A tyrosine flanked by glutamates marks one helix of archease from Rhabdothermincola. The site considered here runs from that helix to a strand lysine and the acidic end of the chain, and the binder is a helical miniprotein of 94 residues. Nothing here was measured: all structures and effects on binding are computed predictions.

Target sequence: MNGNDRGPSSPPAGHRVVPHTADVIIEAWAPTKGQCLEHAVLALVESFVESDPGVEPDAVVAIPFTIDARTDDDQVVALLEEVIYVVETKAVVPIGVQLTVDAEGVAGTFDTVAAEAVELVGAVPKGVSRHGLEFRLRDRDGWWCRALVDV

Starting binder: SRAAELMIRSFLEFQERKGGAAARDFLQLRARHARRLLREFPEFADRDELLRRIDVLEKGRFGSPEDQAEKFAAFERVFAILRAEVARLRERRR

A model of the two together, with the target as the first chain:
Amino acid sequence: MNGNDRGPSSPPAGHRVVPHTADVIIEAWAPTKGQCLEHAVLALVESFVESDPGVEPDAVVAIPFTIDARTDDDQVVALLEEVIYVVETKAVVPIGVQLTVDAEGVAGTFDTVAAEAVELVGAVPKGVSRHGLEFRLRDRDGWWCRALVDV
Amino acid sequence: SRAAELMIRSFLEFQERKGGAAARDFLQLRARHARRLLREFPEFADRDELLRRIDVLEKGRFGSPEDQAEKFAAFERVFAILRAEVARLRERRR
Repeated sequence: MNGNDRGPSSPPAGHRVVPHTADVIIEAWAPTKGQCLEHAVLALVESFVESDPGVEPDAVVAIPFTIDARTDDDQVVALLEEVIYVVETKAVVPIGVQLTVDAEGVAGTFDTVAAEAVELVGAVPKGVSRHGLEFRLRDRDGWWCRALVDV
Repeated sequence: SRAAELMIRSFLEFQERKGGAAARDFLQLRARHARRLLREFPEFADRDELLRRIDVLEKGRFGSPEDQAEKFAAFERVFAILRAEVARLRERRR
């Protein structure tokens, strides 16, 4: 019997913040690994930033990043920790991301705005837990990511 | 100071809610980020001293939850100083 796989049946890629009583859980899915990583970043940011901040295009500043981690789990954790890094050290918030995945790792660019230009709707992340972490290719759903965010 | 007391209380609440392992992971992540920030700005005047303080704060494996919370509060003050000075250095590079 083929019910829907664990992901949603409609969109080819997506993300969400999973309601939780104690912590933040993010989930992301996409046909490719790179798209799934991009949606994981957006899910993390949406856990604490209003999803439609209404910022001016001229206020967006691109910040490049590289992730040298080699395993899938290490790559997604390092990428989400990179978001935490830029938020804490540069006082910006990524509102967009473009990245590529190759044999050497993950590289890309965050589209950022000043943290003061957005409204916070949740606690700023302290870290990403490896407990229960999932980042893998699943059956017909493509890539899947689930992460517990410590807040 | 009042700021330090609030940071200590906040850390103790986090540790109680999330457990000791999560609290240690948070401190380790912040230490990695602080060291990375100092590497990005080699002209930072007190760089070697701050690196030394980060090492001392990170390497403590023993102590009460309150001792760990005090280490966290001390580290967050170092991190705040780093962010402020980095902002000034970025402005001067323009």

The binder's first helix lies by target D23, K126, D150 and V151. Its second follows the target helix bearing E82, I84, Y85, E88 and T89, and its fourth meets E88 through K90. Each candidate is made from, and compared with, the template, which is the best design so far.

## Candidate 1: F14E/L29F

F14E/L29F is predicted to diminish binding greatly. In the template, binder F14 rests against target K126 and V151, while binder L29 only grazes K126. A glutamate could in principle pair with the lysine, but it gives up a broad nonpolar surface and brings negative charge near target D150. The larger ring at 29 may also fit badly. No reliable complex emerges, and either substitution could be responsible.

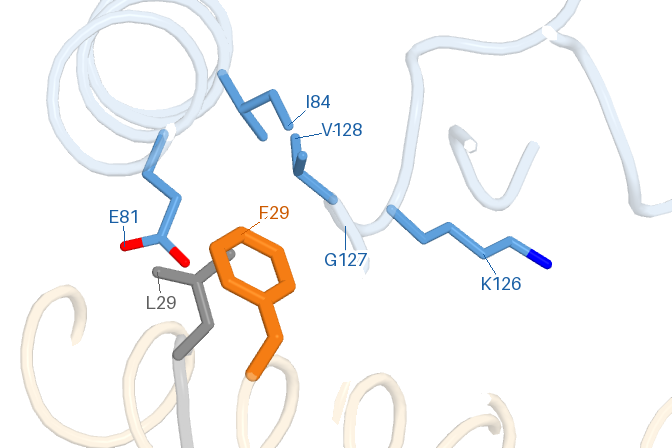
L29F near target E81, I84 and K126, with the old side chain in gray, the new one in orange and target residues in blue. Dashes in these pictures mark polar contacts in a single prediction; the text follows the consensus of the predictions, so the two can differ.

## Candidate 2: R17K/R30M/R36V

With R17K/R30M/R36V, the design is a far poorer predicted binder. The three binder arginines each have a polar partner on the target: R17 hydrogen-bonds to the backbone of V151, R30 forms a salt bridge with E88, and R36 forms one with E82 while lying against Y85. Lysine keeps the charge with less reach, and methionine and valine cannot form salt bridges. These combined losses plausibly explain why the model finds no dependable placement.

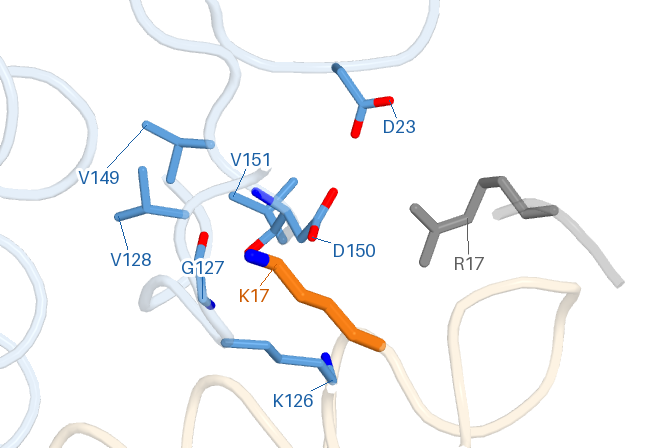
R17K, laid onto the template's pose, near target D23, D150 and V151.

## Candidate 3: R30M/R36Q

R30M/R36Q also lowers predicted binding sharply and leaves the docking uncertain. Binder R17 is intact this time, and glutamine offers more length and polarity at 36 than valine. Both new side chains are nevertheless neutral. The result suggests that at least one of the salt bridges to target E88 and E82 matters, without showing which.

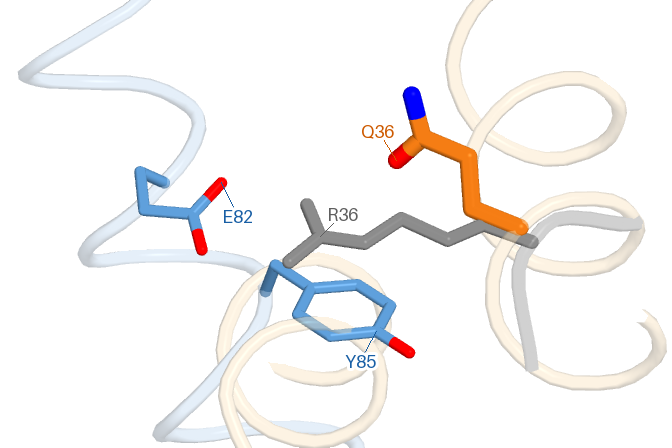
R36Q, laid onto the template's pose, beside target E82 and Y85.

## Candidate 4: L37I/F79Y

The L37I/F79Y candidate is a poorer predicted binder, and it docks differently. Binder L37 originally touches target Y85 and T89, whereas I37 touches E88 and T89. Binder F79 lies against target E88 and T89, but Y79 is found against K126. Isoleucine branches closer to the backbone than leucine and tyrosine adds a hydroxyl. With the whole pose altered, the new contacts say little about how either would fit the original arrangement.

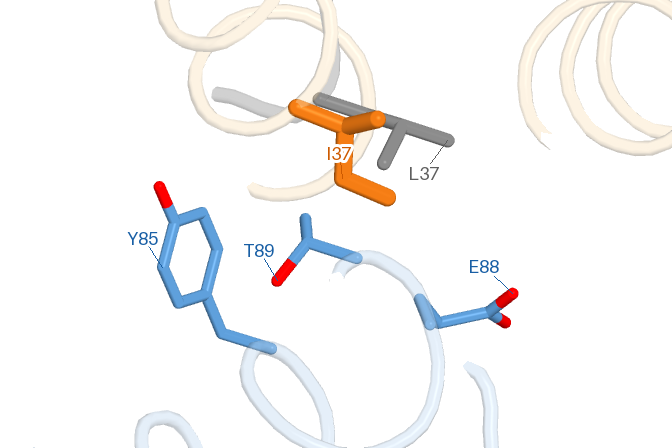
L37I with target Y85, E88 and T89, the old binder laid onto the new pose.

## Candidate 5: R30Y/H33I

Predicted binding falls steeply with R30Y/H33I, and no credible pose remains. Tyrosine at binder position 30 cannot reproduce the charge pairing with target E88. Binder H33 sits against target I84 and Y85, a patch that might seem suited to isoleucine. A branched aliphatic group differs in shape from a flat, polar ring, however, and the paired change leaves its own effect unresolved.

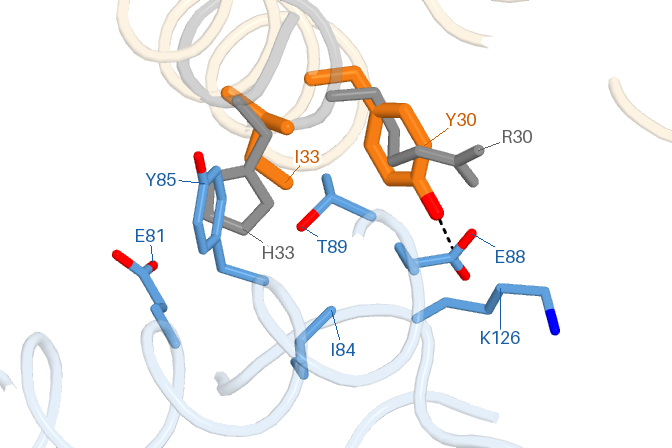
R30Y and H33I near target I84, Y85 and E88.

## Candidate 6: L29V/R36Y

L29V/R36Y makes a much poorer predicted binder, with no settled orientation. Binder L29 has little target contact to lose, although valine is less favorable in a helix. At binder position 36, tyrosine might still lie against target Y85, but it has no charge to offer E82. Loss of that salt bridge is a plausible contributor.

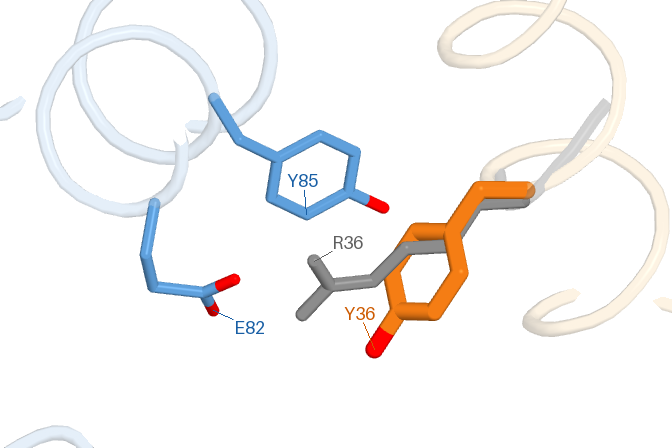
R36Y, laid onto the template's pose, beside target E82 and Y85.

## Candidate 7: F26L/H33Q

The pair F26L/H33Q is predicted to diminish binding severely. Both substitutions remove a binder ring: F26 from against target K126, and H33 from against I84 and Y85. Leucine preserves nonpolar character and glutamine preserves hydrogen-bonding ability, yet the complex cannot be placed with confidence. Flat packing surfaces may therefore matter at one or both positions.

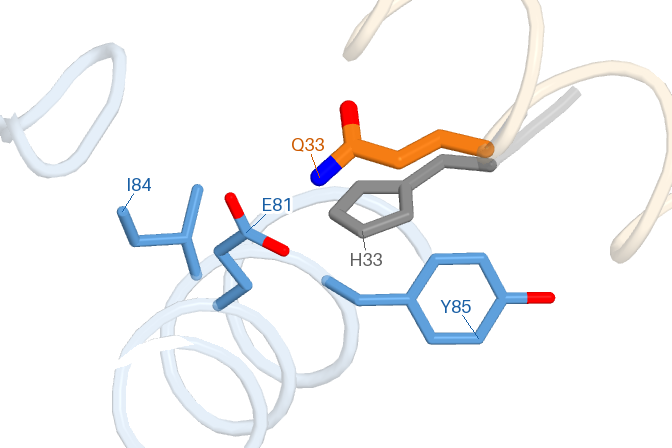
H33Q near target E81, I84 and Y85.

## Candidate 8: L29Y/E40D

A large drop in predicted binding follows L29Y/E40D. Binder E40 hydrogen-bonds to target Y85, and aspartate, one carbon shorter, may fail to reach it. Tyrosine at binder position 29 puts a bulky ring where leucine just brushes target K126. Without a trustworthy pose, lost reach and crowding cannot be told apart.

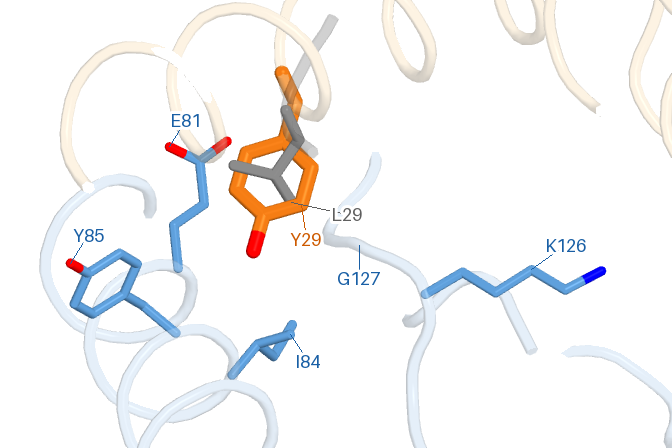
L29Y near target E81, I84, Y85 and K126.

## Candidate 9: F26E/R36V/E40M

F26E/R36V/E40M yields a far poorer predicted binder whose position is unresolved. The binder gives up the ring against target K126, the salt bridge to E82 and the carboxylate that accepts a hydrogen bond from Y85. Any attraction between the new glutamate and K126 seems insufficient to compensate.

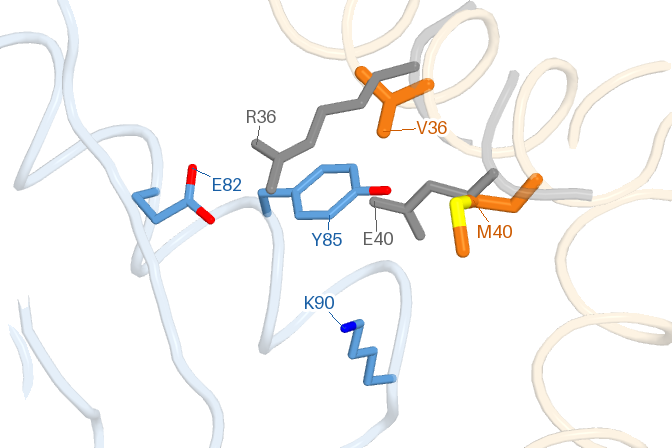
R36V and E40M, laid onto the template's pose, near target E82, Y85 and K90.

## Candidate 10: E70R/L89I

E70R/L89I is predicted to boost binding greatly. Both positions lie in the binder's fourth helix, and neither makes steady contact with the target before or after. Elsewhere, binder H33 gains contact with target E88, while binder F79 largely loses it. The contacts do not explain so large a gain. A more positive charge facing an acidic target, or altered packing within the binder, could contribute. Both substitutions are carried forward in the new template.

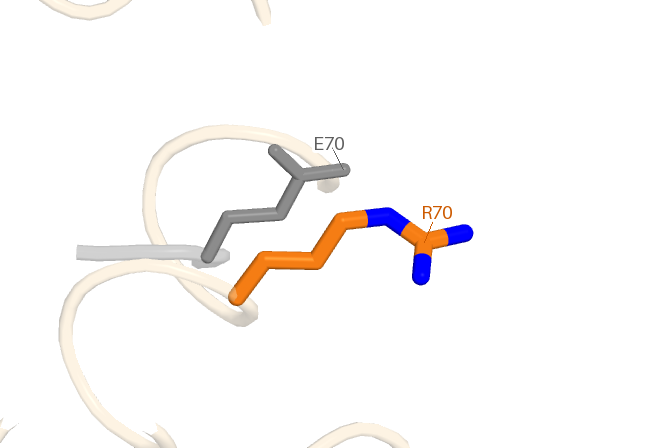
E70R, with no target residue close enough to be drawn.

## Candidate 11: L29T/F79Y

Against this template, L29T/F79Y is a much poorer predicted binder and lacks a convincing pose. Binder L29 now rests against target E81, and F79 only skims E88 and T89. Threonine is shorter, more polar and less suited to a helix than leucine, so it may weaken the contact with E81. The effect of the tyrosine cannot be separated from this.

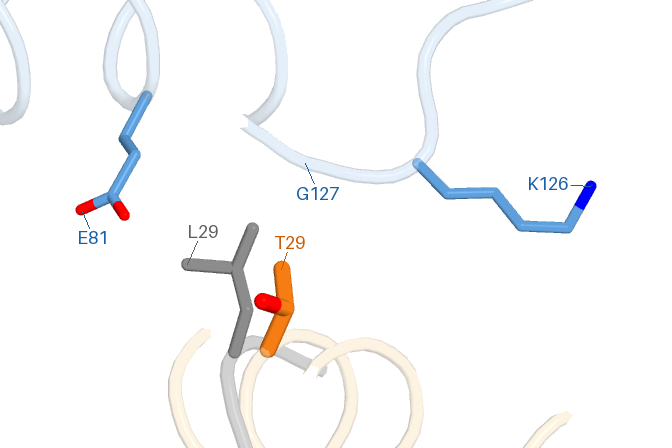
L29T, laid onto the template's pose, near target E81 and K126.

## Candidate 12: F26H/E40W/R90Q

Introducing F26H/E40W/R90Q strongly diminishes predicted binding. Histidine puts a smaller, more polar ring where binder F26 meets target K126. Tryptophan replaces binder E40, which here both hydrogen-bonds to target Y85 and forms a salt bridge with target K90. Binder R90 has only glancing contact with target K90 and V92, so the first two substitutions seem likelier causes, although there is no reliable complex to check.

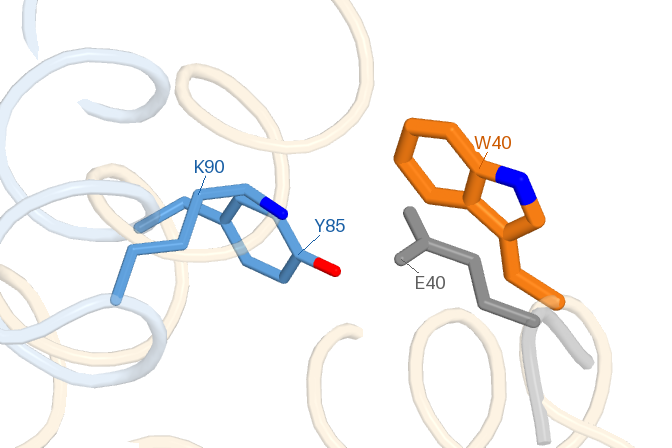
E40W, laid onto the template's pose, beside target Y85 and K90.

## Candidate 13: K18R/F79Y/V86A

K18R/F79Y/V86A is a better predicted binder. Binder R18 keeps the lysine's salt bridges to target D23 and D150, and its packing shifts from D150 to D23 and L148. The broad guanidinium group may suit a place between two carboxylates. Binder Y79 lies against target E88 and hydrogen-bonds to it, which phenylalanine cannot do. Binder position 86 has no steady target contact as either valine or alanine.

Binder R90 also gains a hydrogen bond to the backbone of target T89. In exchange, binder E40 loses its salt bridge to target K90, and binder R83 its hydrogen bond to the backbone of E88. No single substitution can be credited, and F79Y also appears in two poorer candidates, so its value may depend on its surroundings. All three substitutions enter the template.

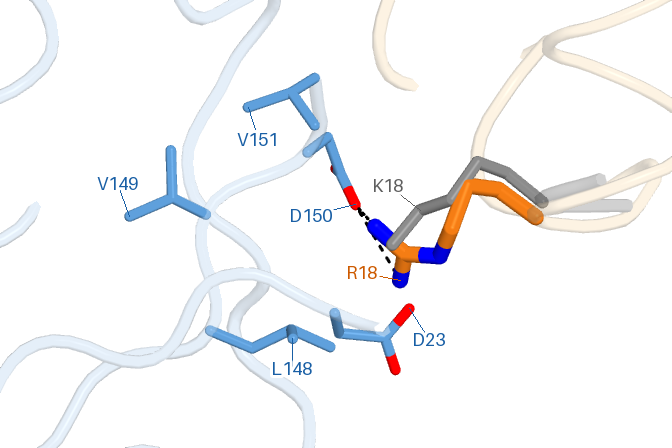
K18R among target D23, L148 and D150.

## Candidate 14: H33Q/Y79Q

H33Q/Y79Q is predicted to diminish binding by a wide margin. In the template, binder H33 and Y79 both touch and hydrogen-bond to target E88, and H33 also covers I84 and Y85. Glutamine can donate hydrogen bonds, but it is flexible and lacks a ring. The absence of a well-defined complex suggests that polarity alone cannot replace this pair.

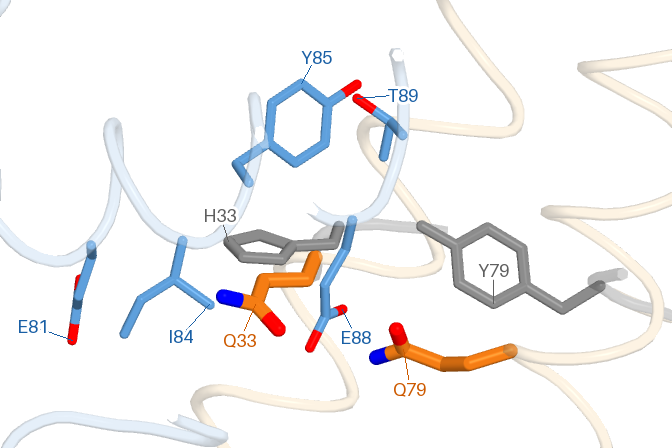
H33Q and Y79Q near target I84, Y85, E88 and T89.

## Candidate 15: R18K/R30S/Y79R

With R18K/R30S/Y79R, predicted binding is far weaker and the pose is again uncertain. Lysine at binder position 18 is tolerated in earlier templates, which points toward the other substitutions. Serine is too short and uncharged to replace the salt bridge from binder R30 to target E88. Arginine at 79 could in principle supply another, but it removes the tyrosine ring and does not rescue the combination.

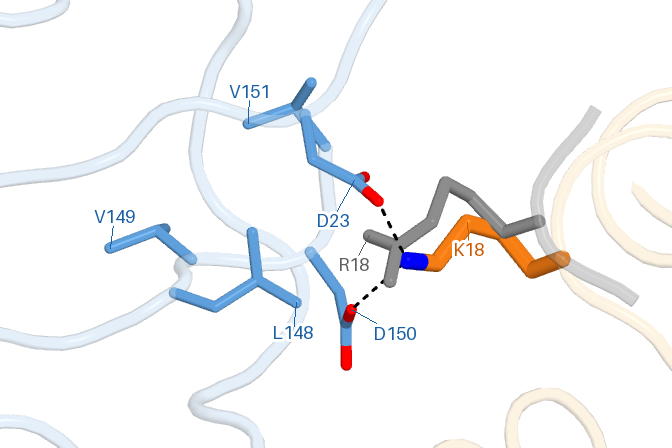
R18K near target D23, L148 and D150.

## What the predictions favor

The best design is candidate 13. It carries K18R/E70R/F79Y/V86A/L89I, has a confidently modelled interface and is a far better predicted binder than the start.

Final binder: SRAAELMIRSFLEFQERRGGAAARDFLQLRARHARRLLREFPEFADRDELLRRIDVLEKGRFGSPEDQARKFAAFERVYAILRAEAARIRERRR

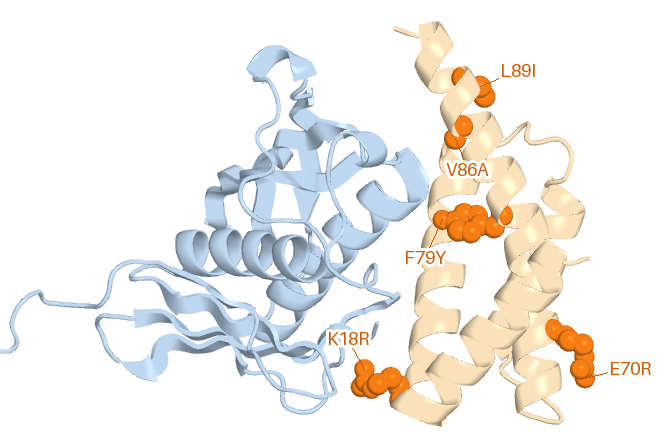
The final complex, with the target in pale blue, the binder in pale orange and side chains that differ from the start as orange spheres.

The predictions favor long, positively charged side chains opposite the target's carboxylates: binder R18 at D23 and D150, R32 at E81, R36 at E82 and R30 at E88. Binder R17 and R90 add hydrogen bonds to the backbone of target V151 and T89. Rings supply much of the packing, with binder F14 and F26 against target K126, and the polar rings of H33 and Y79 combining contact and hydrogen bonding at E88. Binder L29 and L37 add nonpolar contact at target E81 and T89. Away from the interface, the E70R/L89I pair is favored for reasons the contacts leave open.

Because substitutions always come in groups, the cautions for individual positions are inferences. The predictions argue against neutralizing binder R30 or R36, replacing F14, F26 or H33, and exchanging L29 for an aromatic or beta-branched residue. Every candidate that alters binder E40 also fares poorly, although it is not among the final design's main contacts. The modelled target prefers a binder that pairs its acidic groups with arginines and covers the surface between them with rings.